# Shaping a nanobody against a bacterial monooxygenase

The target is a bacterial protein annotated as an antibiotic biosynthesis monooxygenase, and the binder is a 125-residue nanobody.

Target sequence: MIKEIAQVEILPGQSADFLAAVNLAVAQVLATATGFVAFEVYKSVERENVFMFEIQWETLADHTIGFRESELFPKWRAIIGPYFASPPQVEHWGRAQPAAGAE

Starting nanobody: QVQLVETGGGLVQAGGSLRLSCAASGRHSGGYTMAWFRQAPGTEREFVALILRSGKTYYADSVKGRFVISRDNDKNMAYLQMNSLKSEDTAIYYCGADYADFGLRGALEGFYEYWGQGTQVTVSS

Predicted starting complex, target first:
């Protein structure tokens, strides 16, 4: 299990339209991808027009190869990309510690 | 996967002209926003020109009036006509492409998902 963390800054005044576009893109595109597990979107408390996507994938390659090199990626990019005020910052995170109670 | 191939680079005298071509190939169902960037040794990539899927164009101030970007949507081609070339135009020219239109924000190289390998343009005095 790998988490993709994407920080996304959008154009001012477009948050409602952006979130509607995100919901559409998740339902029609992202959620159909092999290895997709879960999606959440968060709004920055400190910075206006900044959002964070939390996307869980079964493997890193499911995102970086499977999704990114598929016909799904162009559809995703075309829906949400026009809102970007700057290039998104994307990193991948794994568990730093084993599950609690494991021996 | 999109592949971009630049052609048309070479050696040219100052005041001369060159036309660069960028062909996009691979899986796709629509057009691309396409852009030209350039890089001289020891510098960061510099925006040159872009053309949106809509056909709207933007130019860096340093090339405005001398360079013309155009496209052929049926062939997924972008062209850069470079006129009145100067020694400071010497660089590797890179074609970038993306499925989204960003307006003038497309002057930032980070917005482009696909890049060619570049073509050398050398302007001699």
């Amino acid at each position: 299990m790998i988490k993709e963390i994407a920080q996304v800054e959008i154009l001012p005044g477009q948050s409602a339209d952006f979130l509607a576009a995100v919901n559409l893109a998740v339902a029609q595109v992202l959620a159909t991808a092999t290895g997709f597990v879960a999606f959440e979107v968060y709004k920055s408390v400190e910075r206006e027009n900044v959002f964070m996507f939390e996307i869980q994938w079964e493997t890193l390659a499911d995102h970086t190869i499977g999704f990114r090199e598929s016909e799904l990626f162009p559809k995703w990019r075309a829906i949400i990309g026009p809102y970007f005020a700057s290039p998104p910052q994307v990193e991948h995170w794994g568990r730093a510690q084993p599950a609690a109670g494991a021996e | 996967q999109v592949q971009l191939v630049e052609t048309g680079g070479g050696l040219v005298q100052a005041g001369g002209s060159l036309r660069l071509s960028c062909a996009a190939s691979g899986r796709h169902s629509g057009g691309y926003t396409m852009a030209w960037f350039r890089q001289a040794p020891g510098t960061e990539r510099e925006f040159v020109a872009l053309i949106l899927r809509s056909g709207k164009t933007y130019y860096a101030d340093s090339v405005k009036g001398r360079f013309v970007i155009s496209r052929d949507n049926d062939k997924n081609m972008a062209y850069l006509q470079m006129n009145s070339l100067k020694s400071e135009d010497t660089a590797i020219y890179y074609c970038g492409a993306d499925y989204a239109d960003f307006g003038l924000r497309g002057a930032l190289e980070g917005f482009y998902e696909y890049w060619g390998q570049g073509t050398q343009v050398t302007v001699s005095s």

The site is a largely helical stretch of the target from R68 to Y83, together with loop residues L11 and F84 to P87. The nanobody meets it mainly through CDR3, with CDR1 at one end. Residues are numbered sequentially along each chain, without an antibody numbering scheme.

Every structure here, and every gain, loss or tie, is a computed estimate rather than a measurement. Each mutant is built from the best design so far and compared with it.

## F111I

The nanobody's F111, in CDR3, rests against target F84, S86 and P87, and its backbone hydrogen-bonds to target R77. Can isoleucine do the same job? Predicted affinity falls, and the mutant has no reliably modelled binding position. Isoleucine branches close to the backbone and may fit this surface less well than a flat ring.

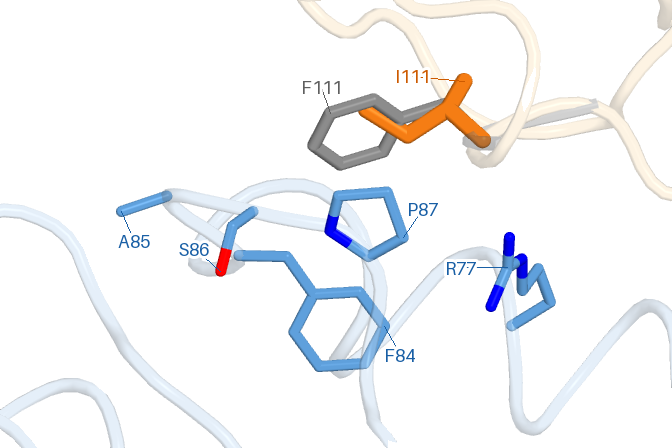
F111I laid onto the earlier design's pose near target R77 and F84 to P87, with the old side chain gray, the new one orange and target residues blue. Here and below, any dashes link polar atoms that lie close in one sampled model; the text goes by what most predictions agree on, which may be fewer bonds.

## R27N

In CDR1, R27 forms a salt bridge with target E71. What happens with a shorter, neutral asparagine? The replacement is predicted to be harmless. N27 makes no lasting contact with the target, suggesting that the salt bridge contributes little. With no gain, R27 stays.

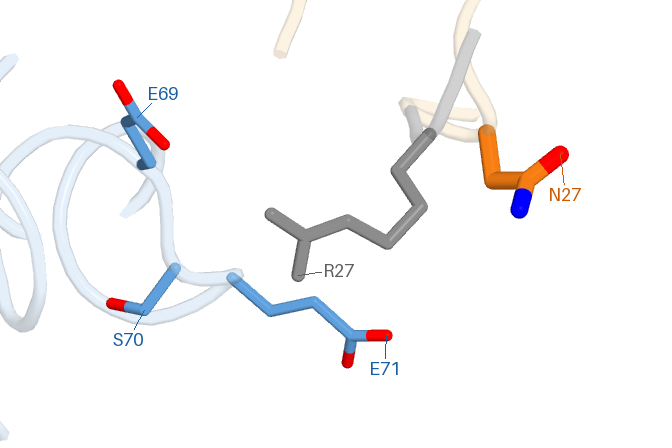
R27N beside target E69, S70 and E71.

## F111T

Could threonine replace the F111 ring against target F84, S86 and P87? Predicted affinity decreases, and the nanobody's placement becomes uncertain. Threonine branches like isoleucine but is smaller and more polar, so it probably covers little of the patch.

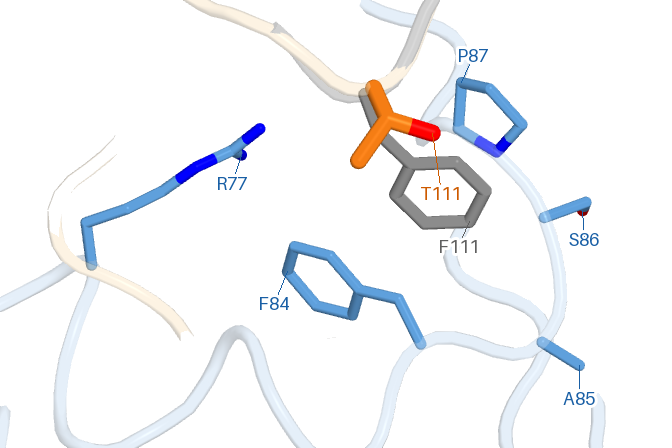
F111T laid onto the earlier design's pose, with target R77 and F84 to P87.

## F111A

Alanine trims F111 to a methyl group, removing the ring that lies on the target loop. Is the backbone's bond to target R77 enough? The replacement is predicted to be harmful, and no dependable complex emerges. Alanine has the same backbone atoms, so the side chain seems to matter.

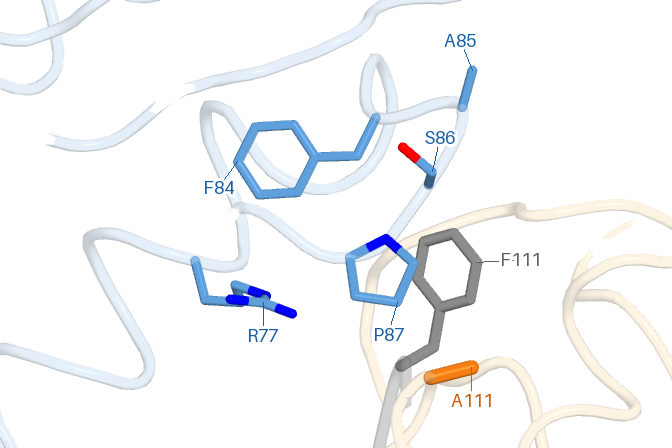
F111A with target R77 and F84 to P87.

## F111L

How does leucine fare in F111's place against target F84, S86 and P87? Predicted affinity holds about level. L111 keeps the backbone bond to R77 and touches S86, but no longer F84 or P87. Elsewhere, the nanobody's D98, R105 and E113 lose close contact with target R77, A85 and F73, respectively.

Leucine, like phenylalanine, branches one carbon farther out than isoleucine, which may explain why it is tolerated. F111 is retained.

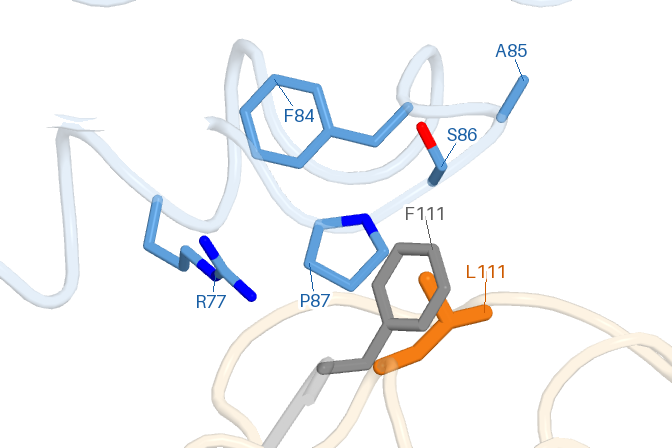
F111L with target R77 and F84 to P87.

## D98L

D98, in CDR3, lies against target R77 and forms a salt bridge with it. Can nonpolar leucine take over? Predicted affinity falls, with no trustworthy arrangement of the two proteins. The likely cost is taking a negative partner away from the arginine.

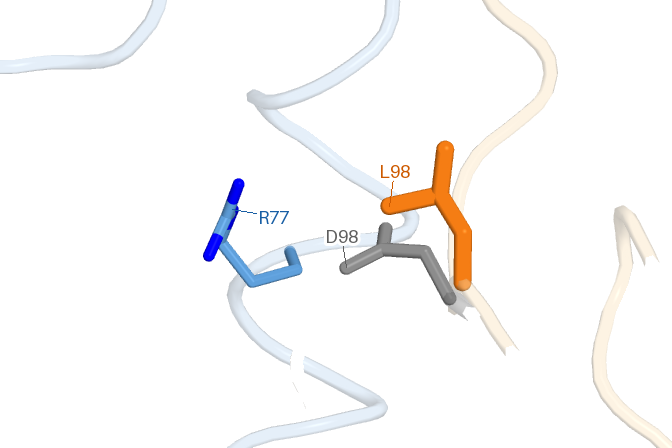
D98L beside target R77.

## F111W

Tryptophan puts a larger ring system where F111 meets target F84, S86 and P87. Is there a use for the extra surface? This mutant's predicted affinity decreases, and its binding position is unresolved. Tryptophan may be too bulky, which would make fit more important here than aromatic character.

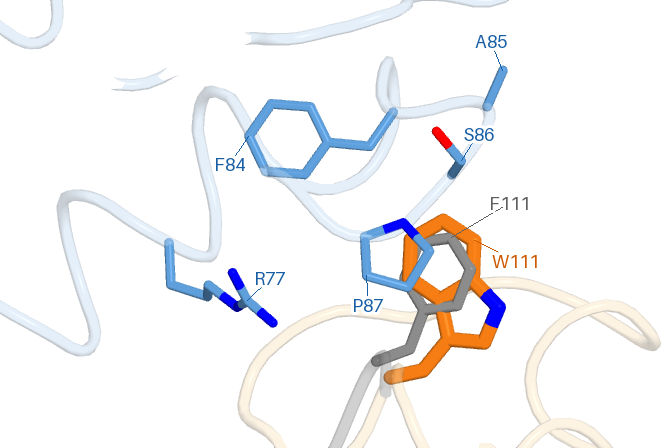
F111W with target R77 and F84 to P87.

## L108Y

L108, in CDR3, only grazes target P87. What does tyrosine do from there? Predicted affinity rises. Y108 settles against P87, plausibly because aromatic faces pair well with proline rings. L108Y joins the best design so far.

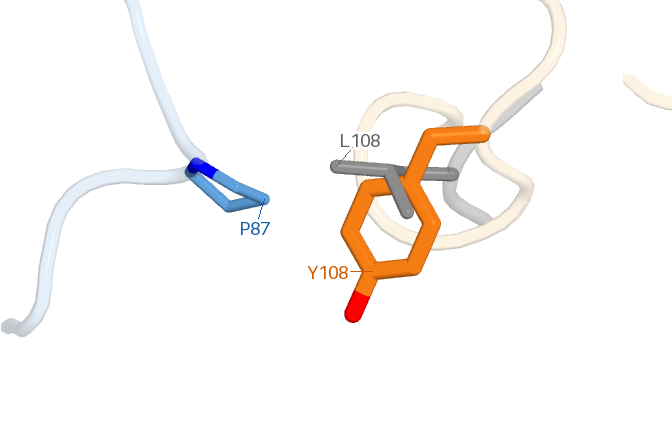
L108Y beside target P87.

## G31F

G31, in CDR1, has no consistent contact with the target. Does adding a phenylalanine ring make a difference? Predicted affinity increases sharply, and G31F is carried forward.

F31 makes no consistent contact either, so the contacts do not explain the gain. Replacing flexible glycine might steady CDR1 or support nearby loops, but that is conjecture.

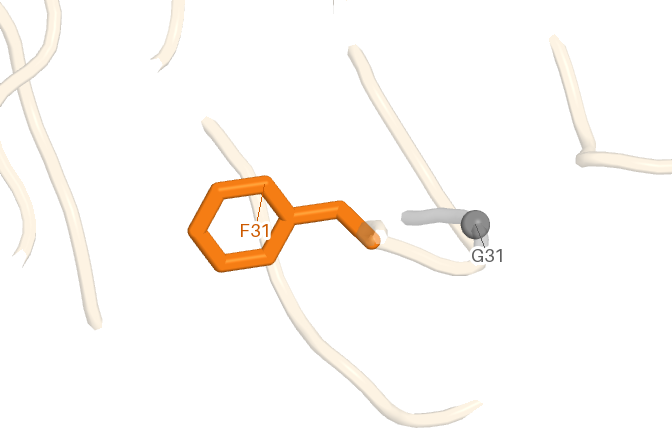
G31F, with no target residue close enough to be drawn.

## D101F

D101, in CDR3, just brushes target P82. How does phenylalanine do near this proline? The replacement is predicted to be very harmful. F101 also only brushes P82, leaving the drop unexplained by contacts. The aspartate may help CDR3 hold its shape.

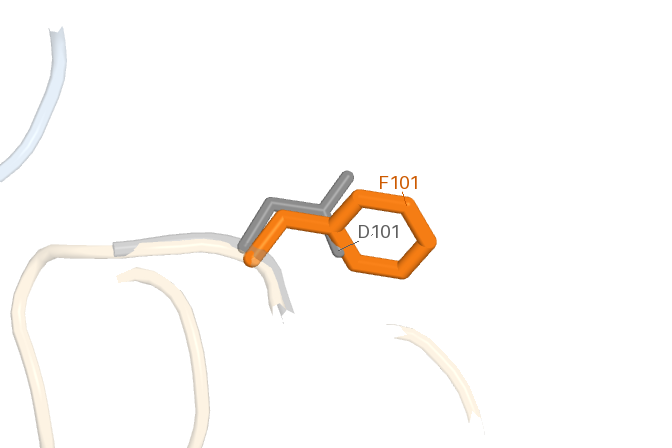
D101F, with no target residue near enough to be shown.

## F102S

F102, in CDR3, lies over target G81. Can a small, polar serine stand in? Predicted affinity falls steeply, and the complex cannot be modelled with confidence. Glycine leaves the helix backbone exposed to a broad ring, and serine probably cannot cover that spot.

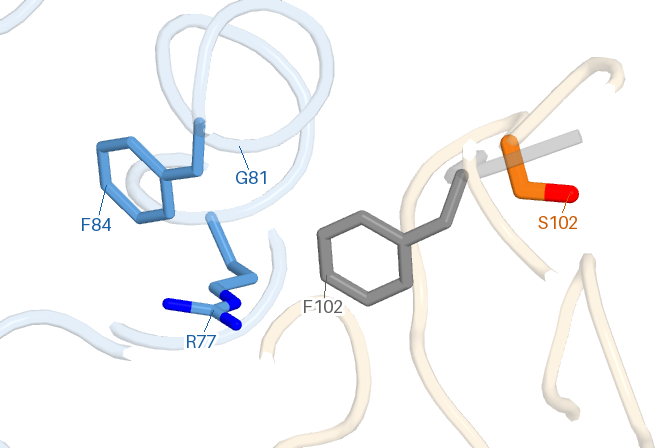
F102S with target R77, G81 and F84.

## F102Y

Tyrosine adds a hydroxyl to the F102 ring over target G81. Does that matter? Predicted affinity is essentially unchanged. Y102 keeps G81 and reaches F84, while the nanobody's F111 loses its backbone bond to target R77 and E113 loses its close fit against that arginine. Keeping the ring seems sufficient, and F102 remains.

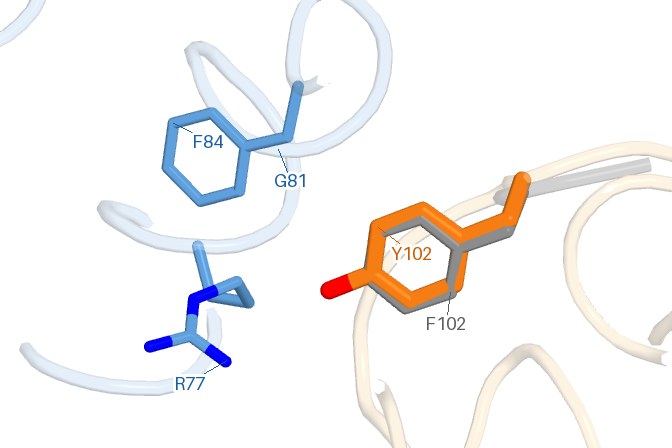
F102Y with target R77, G81 and F84.

## H28N

H28, in CDR1, hydrogen-bonds to the backbone of target E69 and touches S70, E71 and P74. What does asparagine make of this spot? Predicted affinity rises. N28 bonds to the backbones of both E69 and S70 and still touches P74, suggesting that a compact amide suits these exposed backbone groups.

The gain comes even though the nanobody's E113 loses its contact and salt bridge with target R77. H28N becomes part of the best design so far.

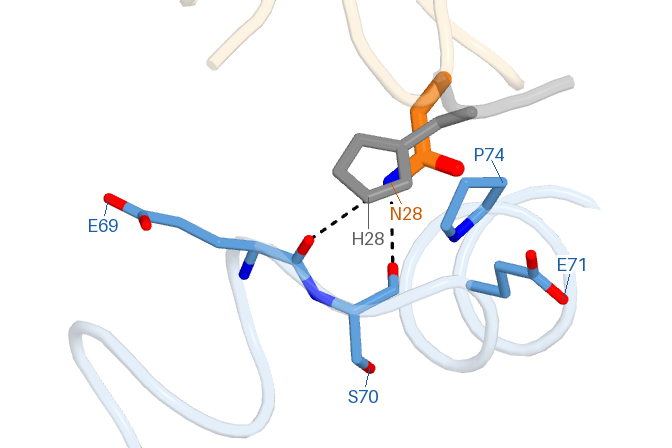
H28N with target E69, S70, E71 and P74.

## Y99H

Y99, in CDR3, now sits against target F73, P74 and R77. Will histidine's ring serve? The replacement is predicted to be harmful. H99 touches the same residues, and the nanobody's E113 regains its contact and salt bridge with R77, while D98 fits less closely there. These shifts give no clear explanation, though a smaller, more polar ring may cover the patch less well.

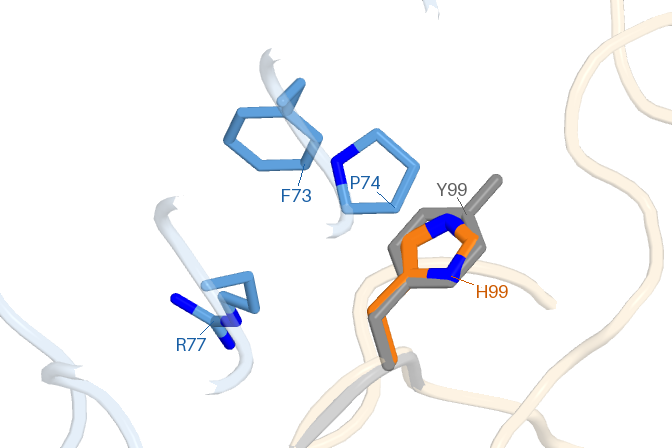
Y99H with target F73, P74 and R77.

## D98N

Asparagine keeps the shape of D98, which lies against target R77 in a salt bridge, but removes its charge. Is shape enough? Predicted affinity decreases. N98 hardly reaches R77, and F111 loses its backbone bond to that residue. New contacts, from the nanobody's F102 to target F84 and a salt bridge from E113 to R77, do not compensate. Together with D98L, this points to the negative charge as the useful feature.

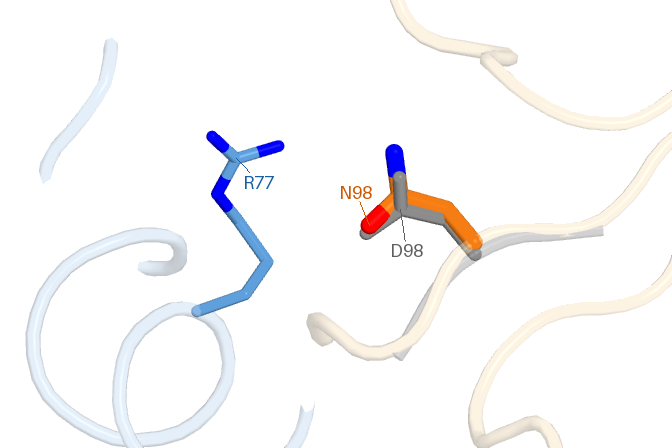
D98N beside target R77.

## F102V

What if valine, small but nonpolar, replaces the F102 ring over target G81? Predicted affinity falls. V102 only skims G81. The nanobody also loses N28's bond to target E69, D98's close fit against R77 and F111's backbone bond to R77. With tyrosine tolerated and serine not, this position appears to need a ring's breadth and reach.

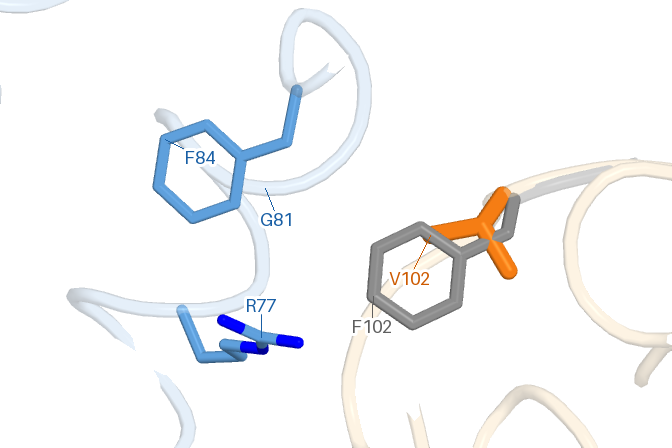
F102V with target R77, G81 and F84.

## R105L

R105, in CDR3, touches target L11 and hydrogen-bonds to the backbones of P82 and F84. Can leucine work here? The replacement is predicted to be severely harmful, leaving no credible binding position. Arginine can donate hydrogen bonds to the free carbonyls at the end of a helix. Leucine's side chain cannot, which probably accounts for the loss.

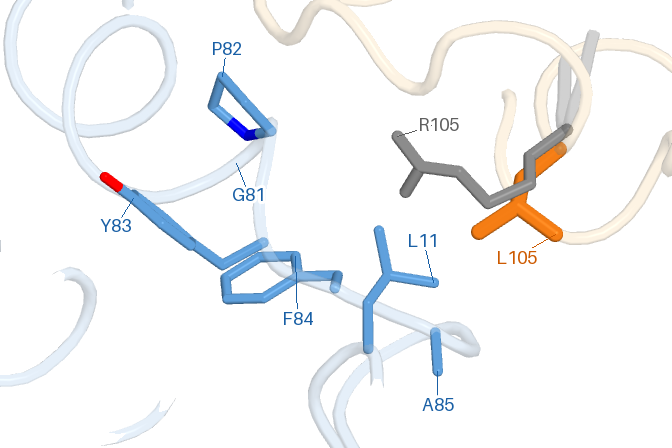
R105L with target L11 and G81 to A85.

## R27Q

In the best design so far, the nanobody's R27 hydrogen-bonds to the backbone of target E69. How does glutamine compare? Predicted affinity stays about the same. Q27 makes only glancing contact with E69, S70 and E71. As with R27N, the arginine seems dispensable, but nothing is gained and it stays.

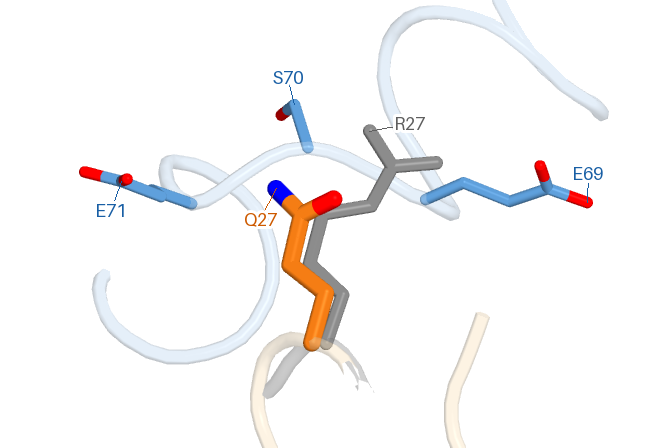
R27Q beside target E69, S70 and E71.

## The design with H28N/G31F/L108Y

The best design overall carries H28N/G31F/L108Y. Its predicted affinity is far above that of the starting nanobody, and its interface is modelled with confidence.

Final nanobody: QVQLVETGGGLVQAGGSLRLSCAASGRNSGFYTMAWFRQAPGTEREFVALILRSGKTYYADSVKGRFVISRDNDKNMAYLQMNSLKSEDTAIYYCGADYADFGLRGAYEGFYEYWGQGTQVTVSS

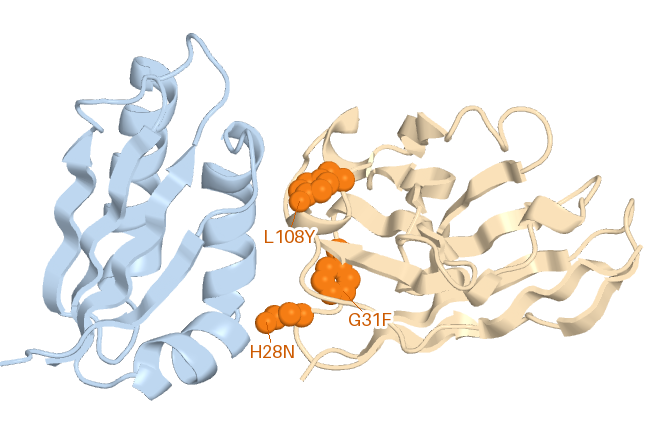
The whole final complex, with the target pale blue, the nanobody pale orange and side chains that differ from the start as orange spheres.

## What this target wants from a binder

The predictions favor a CDR3 that combines specific polar contacts with well-fitted rings. Binder position 98 favors a negative charge against target R77, and position 105 an arginine that reaches the backbones of P82 and F84. Tyrosine suits position 99 against F73, P74 and R77, and position 108 against P87. Position 102 takes phenylalanine or tyrosine over G81, while position 111 takes phenylalanine or leucine against the loop around S86. The nanobody's A100 and E113 also touch the target in the final model, but neither is varied.

In CDR1, the predictions favor asparagine at 28, bonded to the backbones of target E69 and S70, and phenylalanine at 31 for reasons the contacts do not reveal. Position 27 tolerates neutral amides.

They argue against removing the charge at 98, histidine at 99, phenylalanine in place of D101, small side chains at 102 and leucine at 105. At 111, they disfavor residues that are tiny, branched next to the backbone or as large as tryptophan.